The target was the HTH LytTR-type domain-containing protein from Bacillus manliponensis.

Target sequence: MTLFIAEEKLIIYRKSQINVIPVNEIIFIEKSNKDTLIHTRNKNFSVNYTLKDLELKLPSNFIRCHRSFIINMNLIFEMRNLNENCYSIQFNNCKKDALFNKDNIRKISYLQCLKN

Starting nanobody, numbered sequentially along the chain: QVQLVETGGGLVQAGGSLRLSCAASGRTISTRFMAWFRQAPGTEREFVALIEFLGGTVYADSVKGRFVISRDNDKNMAYLQMNSLKSEDTAIYYCGAGFRLPSTVSGVESAIRYWGQGTQVTVSS

Predicted complex (target, then binder):
């Protein structure tokens, strides 16, 4: 399996097929047992890449916010204080939540400059 | 529902300082960004400053170097330190918050989901 990003699409080369996923349709990515699961609005894609590997390939609006999650900051619907360690992240048109570890806020180097 | 409440407004001499606070009430959530706008009589509401969840800031050119925005994510609070105040800074200052960071400053006002009631700042010469 080979995975890369070109022209704002995540491209997954499999043995018998190619998946082409618009990057802006990726809601969040989670570690699920041995697999990594890419969530989109319509369906999910299982890959054998780690969250660490994907973090390095994805655009800067994708944040490794928890050991088990990468989230698309552009698709957040709501962020709720869950407990002393985590925020719960809700997304538009998605029933599953992600977790944002509060300790990661200081470690994340994410700069987005709005243009005048 | 989230309610934003501004405090810290008042009357100040030109060259003085004020610190505005914006507090959320009703529930504990952290927003993607918080921003300050202001409106003087007879003018349109204008952008002042924005701070996003990870600490990035944007300022209007008219306040750069004089105003400092900050936030406390756990308390869902934003602050605006206003130094070297001018008579032109006289306005009602509004706090706003939202969950989706726009790509441009002109998009910030429409991206605000919750607004405060405003606090008056008056700078006398």
């Amino acid at each position: 399996m080979t995975l890369f990003i070109a022209e704002e699409k995540l491209i997954i080369y499999r043995k018998s097929q190619i998946n082409v996923i618009p990057v802006n349709e990726i809601i969040f990515i989670e570690k699920s047992n041995k697999d990594t699961l890419i969530h989109t609005r319509n369906k999910n894609f299982s890959v054998n890449y780690t969250l660490k590997d994907l973090e390095l390939k994805l655009p800067s609006n994708f944040i490794r916010c928890h050991r088990s999650f990468i989230i698309n900051m552009n698709l957040i619907f709501e962020m709720r204080n869950l407990n002393e360690n985590c925020y719960s992240i809700q997304f538009n048109n998605c029933k599953k939540d992600a977790l944002f570890n509060k300790d990661n806020i200081r470690k994340i180097s994410y700069l987005q400059c709005l243009k005048n | 529902q989230v309610q934003l409440v501004e405090t810290g407004g008042g009357l100040v001499q030109a060259g003085g300082s004020l610190r505005l606070s914006c507090a959320a009430s009703g529930r504990t959530i952290s927003t993607r960004f918080m921003a300050w706008f202001r409106q003087a009589p007879g003018t349109e509401r204008e952008f002042v400053a924005l701070i996003e969840f990870l600490g990035g800031t944007v300022y209007a050119d008219s306040v750069k170097g004089r105003f400092v925005i900050s936030r406390d994510n756990d308390k869902n609070m934003a602050y605006l330190q206003m130094n070297s105040l001018k008579s032109e800074d006289t306005a009602i200052y509004y706090c706003g918050a939202g969950f989706r960071l726009p790509s441009t400053v002109s998009g910030v006002e429409s991206a605000i989901r919750y607004w405060g009631q405003g606090t008056q700042v008056t700078v006398s010469s």

All structures and effects on binding were computed, not measured.

The first mutant combined I29->A in CDR1 with F99->P in CDR3, and its predicted binding was weaker. The binder's I29 had grazed target E78, M79 and R80, while F99 lay against target F77 and E78. The mutant could not be placed reliably on the target, so its new contacts were unknown. The starting design remained the parent sequence.

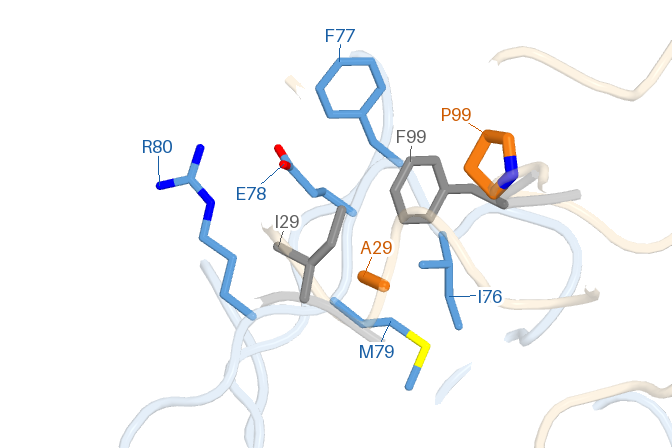
I29->A and F99->P overlaid on the parent pose near F77, E78 and R80, with old side chains gray, new ones orange and target residues blue. Only one of the repeated predictions is pictured each time, with dashes for its possible hydrogen bonds; the description keeps to bonds found in a majority of the models.

With F53->L in CDR2 and L101->I and S103->R in CDR3, predicted affinity fell. The binder's F53 had nestled among target M79, Y87, F100 and I105, L101 had touched target Q112 and L114, and S103 had shared a backbone hydrogen bond with target K115. Leucine may have filled the aromatic ring's place poorly, but no dependable model emerged to show this.

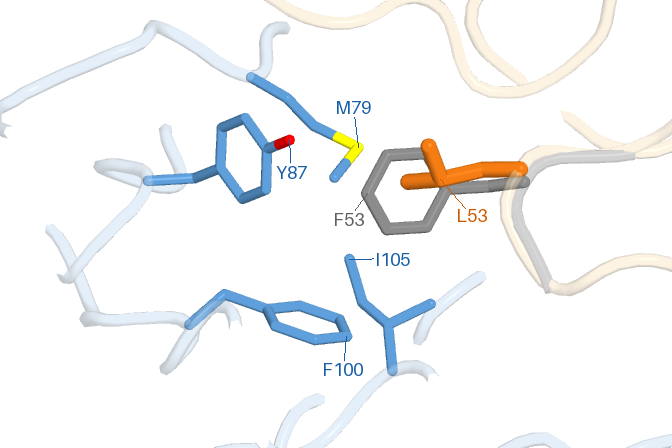
F53->L overlaid on the parent pose among target M79, Y87, F100 and I105.

A mutant carrying G56->F in CDR2 and F99->L in CDR3 outperformed the parent sequence in silico. Glycine had made no lasting contact, whereas F56 rested on target Q112 and C113. L99 only brushed target F77, giving up most of the old ring's packing. Elsewhere, binder L54 gained contact with target M73 and I105, and binder R32 hydrogen-bonded to the backbone of M73. Binder R27 was no longer close to the like-charged target R80, though binder D74 lost its hydrogen bond to target Y87. Broader CDR2 packing plausibly helped, but neither mutation was tested alone. Both were carried forward.

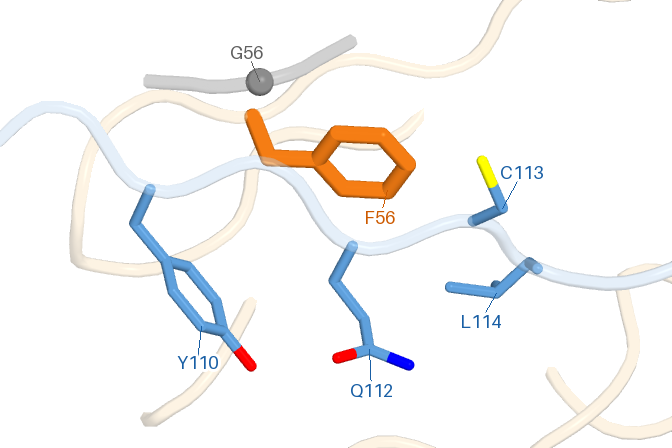
G56->F beside target Y110, Q112, C113 and L114.

Pairing I29->L with S103->K made predicted binding much weaker. Binder I29 had leaned on target E78, and S103 had bonded to the backbone of target K115. Leucine is similar to isoleucine, and lysine can make the same backbone bond as serine, so these contacts did not explain the drop. The mutant's placement was uncertain.

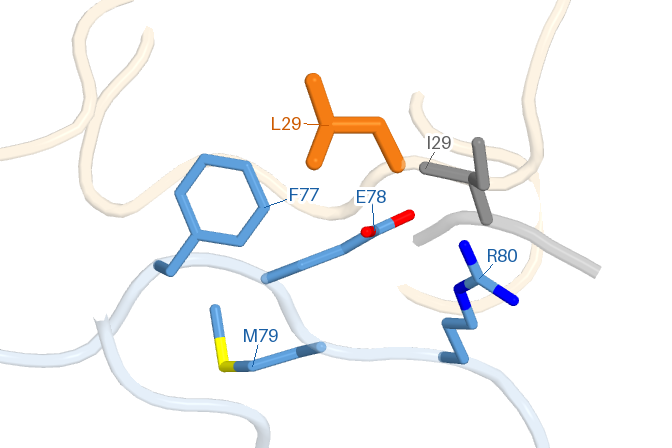
I29->L near target F77, E78, M79 and R80.

The CDR3 mutations S103->T, T104->A and V108->Y together ranked far lower. Besides the backbone bond from binder S103, target K115 had received packing from T104, while binder V108 skimmed target L114. Alanine offers less surface and tyrosine needs more room, but without a trustworthy structure neither could be blamed.

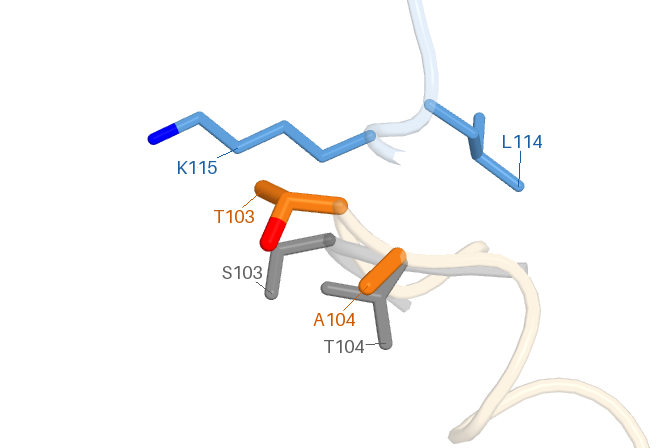
S103->T and T104->A overlaid on the parent pose beside target L114 and K115.

Predicted affinity fell sharply with E52->G and F56->G in CDR2. These removed the side chains that had lain on target Y110 and on target Q112 and C113, respectively. Glycines offer almost no packing surface and can loosen a loop, which may be why no clear binding mode was found.

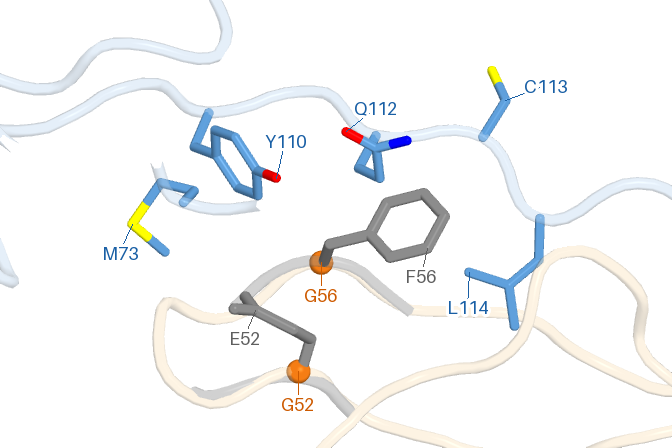
F56->G and E52->G overlaid on the parent pose near target Y110, Q112 and C113.

The next mutant, L54->Q in CDR2 with R100->S in CDR3, underperformed badly in silico. Binder L54 had occupied a largely nonpolar patch of target M73, F100, I105 and Y110, and binder R100 had hydrogen-bonded to the backbone of target F77. The new arrangement was unresolved, but glutamine probably suited that patch poorly, and serine lacks arginine's reach.

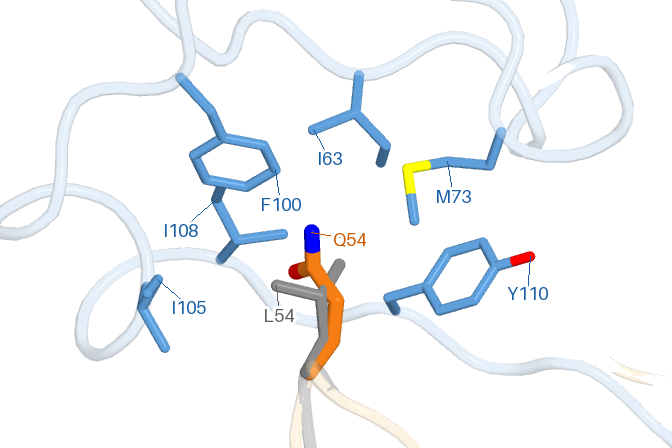
L54->Q overlaid on the parent pose among target M73, F100, I105 and Y110.

E52->L in CDR2 and T104->F in CDR3 gave much weaker predicted binding. The original residues had rested on target Y110 and K115, respectively. Both replacements were more hydrophobic, yet the mutant had no convincing fit, suggesting that added nonpolar surface was not enough at these sites.

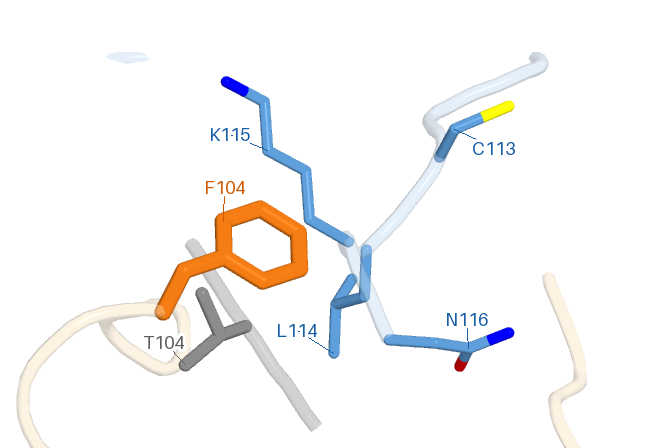
T104->F overlaid on the parent pose near target L114, K115 and N116.

Combining S30->D in CDR1 with L99->Q and S103->N in CDR3 lowered predicted affinity steeply. Binder S30 had shared a backbone hydrogen bond with target M79 and sat against M79 and Y87. Binder L99 had lightly touched target F77, and S103 had bonded to target K115. Burying aspartate's charge at position 30 could have been costly, though the model was too uncertain to tell.

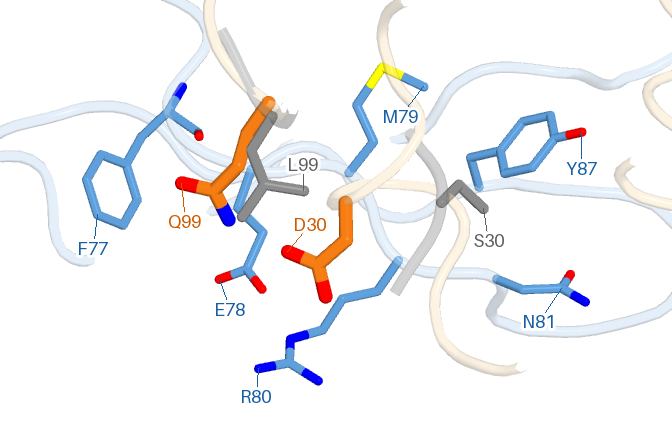
S30->D and L99->Q overlaid on the parent pose near target F77, M79 and Y87.

A mutant with I29->L and S30->A in CDR1 and V105->I in CDR3 ranked higher. At binder position 29, packing shifted from target E78 to R80. A30 kept serine's backbone bond to target M79 and its contact with M79 and Y87, so the hydroxyl appeared dispensable. Binder I105, like valine, lay on target L114 and bonded to the backbone of K115. Slightly better nonpolar fit may have contributed, although the contacts changed little. This became the parent sequence, even though I29->L had earlier been part of a much lower-ranked pair.

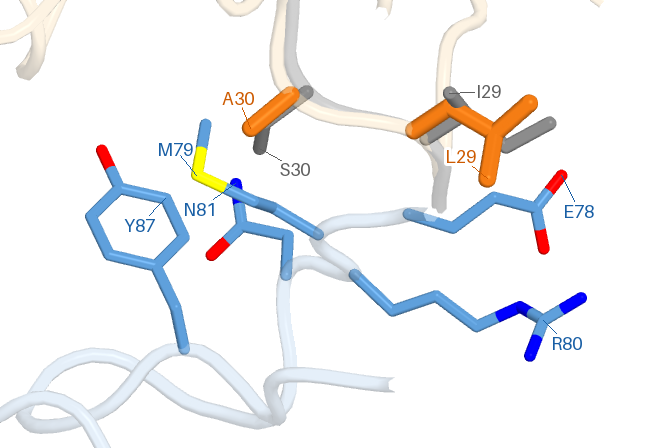
S30->A and I29->L beside target E78, M79, R80 and Y87.

When P102->F and I105->H were introduced in CDR3, predicted binding was far weaker. Binder P102 had just reached target L114, and I105 had packed on it while bonding to target K115. No reliable complex was obtained. Losing proline's rigidity, or putting a polar ring against leucine, might have unsettled the loop.

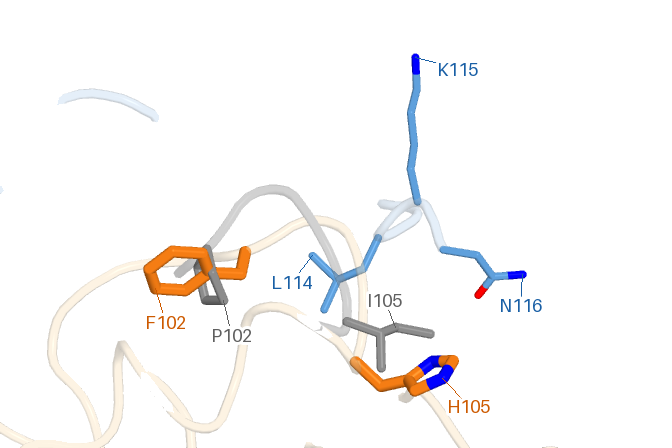
I105->H and P102->F overlaid on the parent pose near target L114 and K115.

The CDR2 pair E52->G and L54->F ranked far below the parent sequence. Binder E52 had touched target Y110, and L54 had fitted among target M73, F100, I105 and Y110. Phenylalanine preserved hydrophobicity but may have been too bulky. The pose was doubtful, however, and the loss of E52 could equally have been responsible.

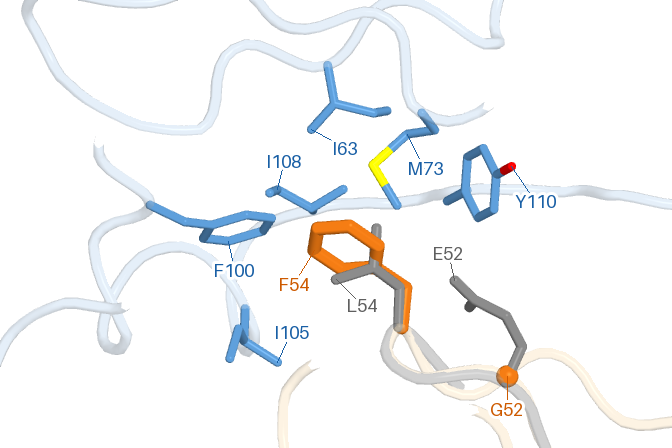
L54->F and E52->G overlaid on the parent pose near target M73, F100, I105 and Y110.

L99->H with R100->M, both in CDR3, brought a large fall in predicted affinity. H99 packed more fully on target F77 and E78 than leucine had. M100 still lay on F77 but lost arginine's hydrogen bond to its backbone, and binder E52 lost contact with target Y110. The extra packing apparently could not make up for these losses.

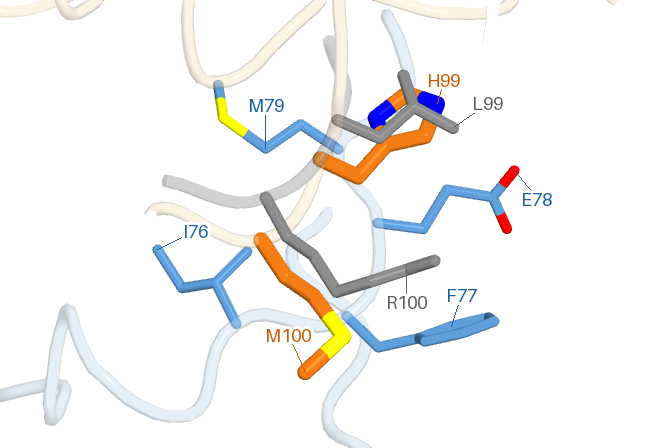
L99->H and R100->M beside target I76, F77, E78 and M79.

With T28->N and T31->I in CDR1 and S103->R in CDR3, the mutant underperformed by a wide margin in silico. Binder T28 and S103 had made backbone hydrogen bonds to target N81 and K115, respectively, while T31 had no consistent contact. Such bonds need no particular side chain, and with the new pose undetermined, the cause remained unclear.

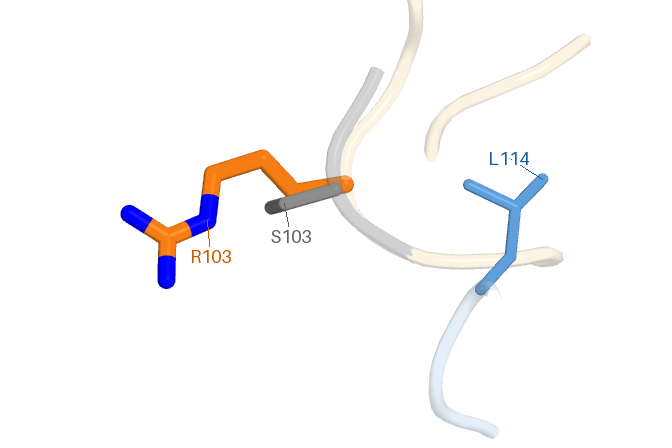
S103->R overlaid on the parent pose near target L114.

Predicted binding was much weaker for R32->F in CDR1 combined with R100->I and V108->A in CDR3. Binder R32 and R100 had hydrogen-bonded to the backbones of target M73 and F77, respectively, and V108 had grazed target L114. No credible structure resulted, but neither phenylalanine nor isoleucine has a side chain able to donate those bonds.

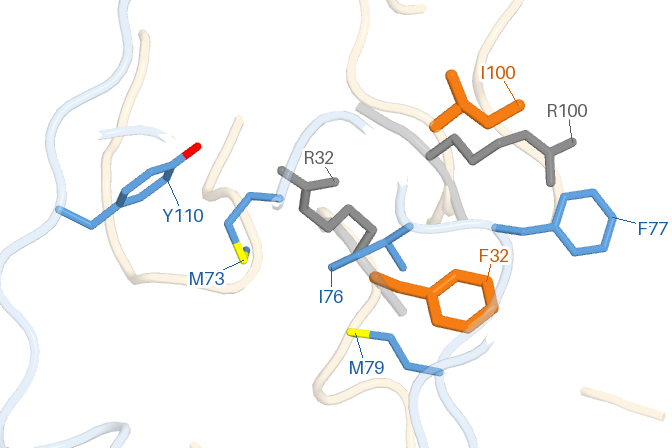
R100->I and R32->F overlaid on the parent pose near target M73, F77 and M79.

F53->I in CDR2 together with S103->K in CDR3 ranked far lower. Binder F53 had been surrounded by target M79, Y87, F100 and I105, and S103 had bonded to target K115. The mutant's contacts could not be established. As with leucine earlier, a smaller aliphatic side chain may have been a poor substitute for the ring, though neither was tested alone.

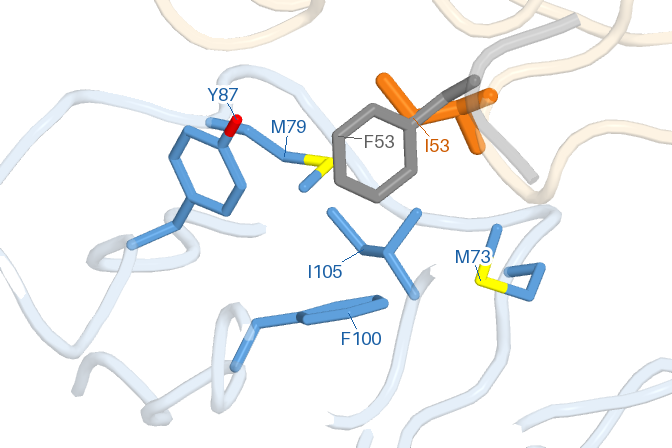
F53->I overlaid on the parent pose among target M79, Y87, F100 and I105.

With S103->K and G107->E in CDR3, predicted affinity rose. K103 kept the backbone bond to target K115, and E107, like glycine, made no persistent target contact. Elsewhere, binder R32 gained packing on target M79, and F56 on target Y110. The mutated residues' own contacts did not explain the gain, which may have been indirect. S103->K had appeared in two much lower-ranked mutants, so its context probably mattered. Both mutations were kept.

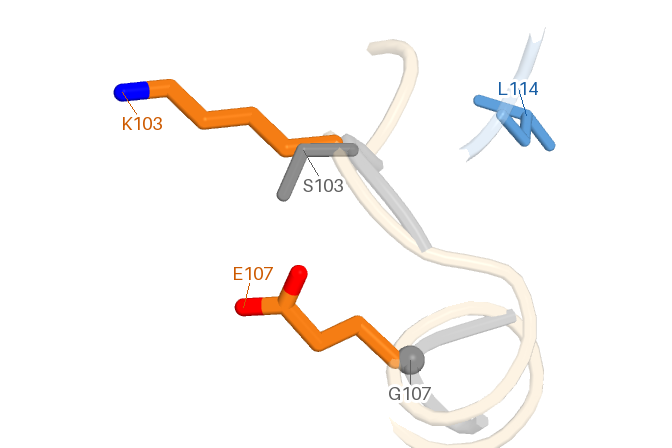
S103->K and G107->E near target L114.

This last mutant was the best overall and ranked far above the starting design, with a confidently predicted interface. It carried I29->L, S30->A, G56->F, F99->L, S103->K, V105->I and G107->E.

Final sequence: QVQLVETGGGLVQAGGSLRLSCAASGRTLATRFMAWFRQAPGTEREFVALIEFLGFTVYADSVKGRFVISRDNDKNMAYLQMNSLKSEDTAIYYCGAGLRLPKTISEVESAIRYWGQGTQVTVSS

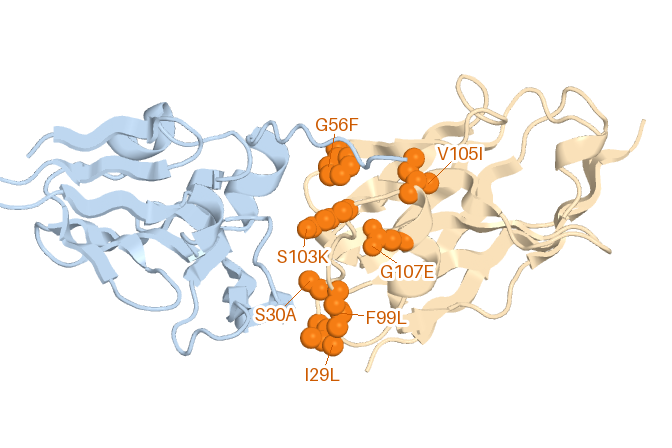
The final complex, with the target pale blue, the binder pale orange and side chains that differ from the start as orange spheres.

The predictions favored a nonpolar CDR2 core: binder F53 against target M79, Y87, F100 and I105, L54 against target M73, F100, I105 and Y110, and F56 on target Y110 and Q112. Binder E52 also rested on target Y110. Backbone hydrogen bonds flanked this core, from binder positions 28 and 30 to target N81 and M79, and from 103 and 105 to target K115. The favored binder side chains were small and uncharged at 30, aliphatic at 29 and 105, and arginine at 32 and 100, reaching the backbones of target M73 and F77.

The predictions disfavored mutants that replaced those arginines, E52 or T104, shrank F53, put glutamine or phenylalanine at 54, or placed aspartate at 30. Because every mutation came with others, these preferences were inferences from combinations.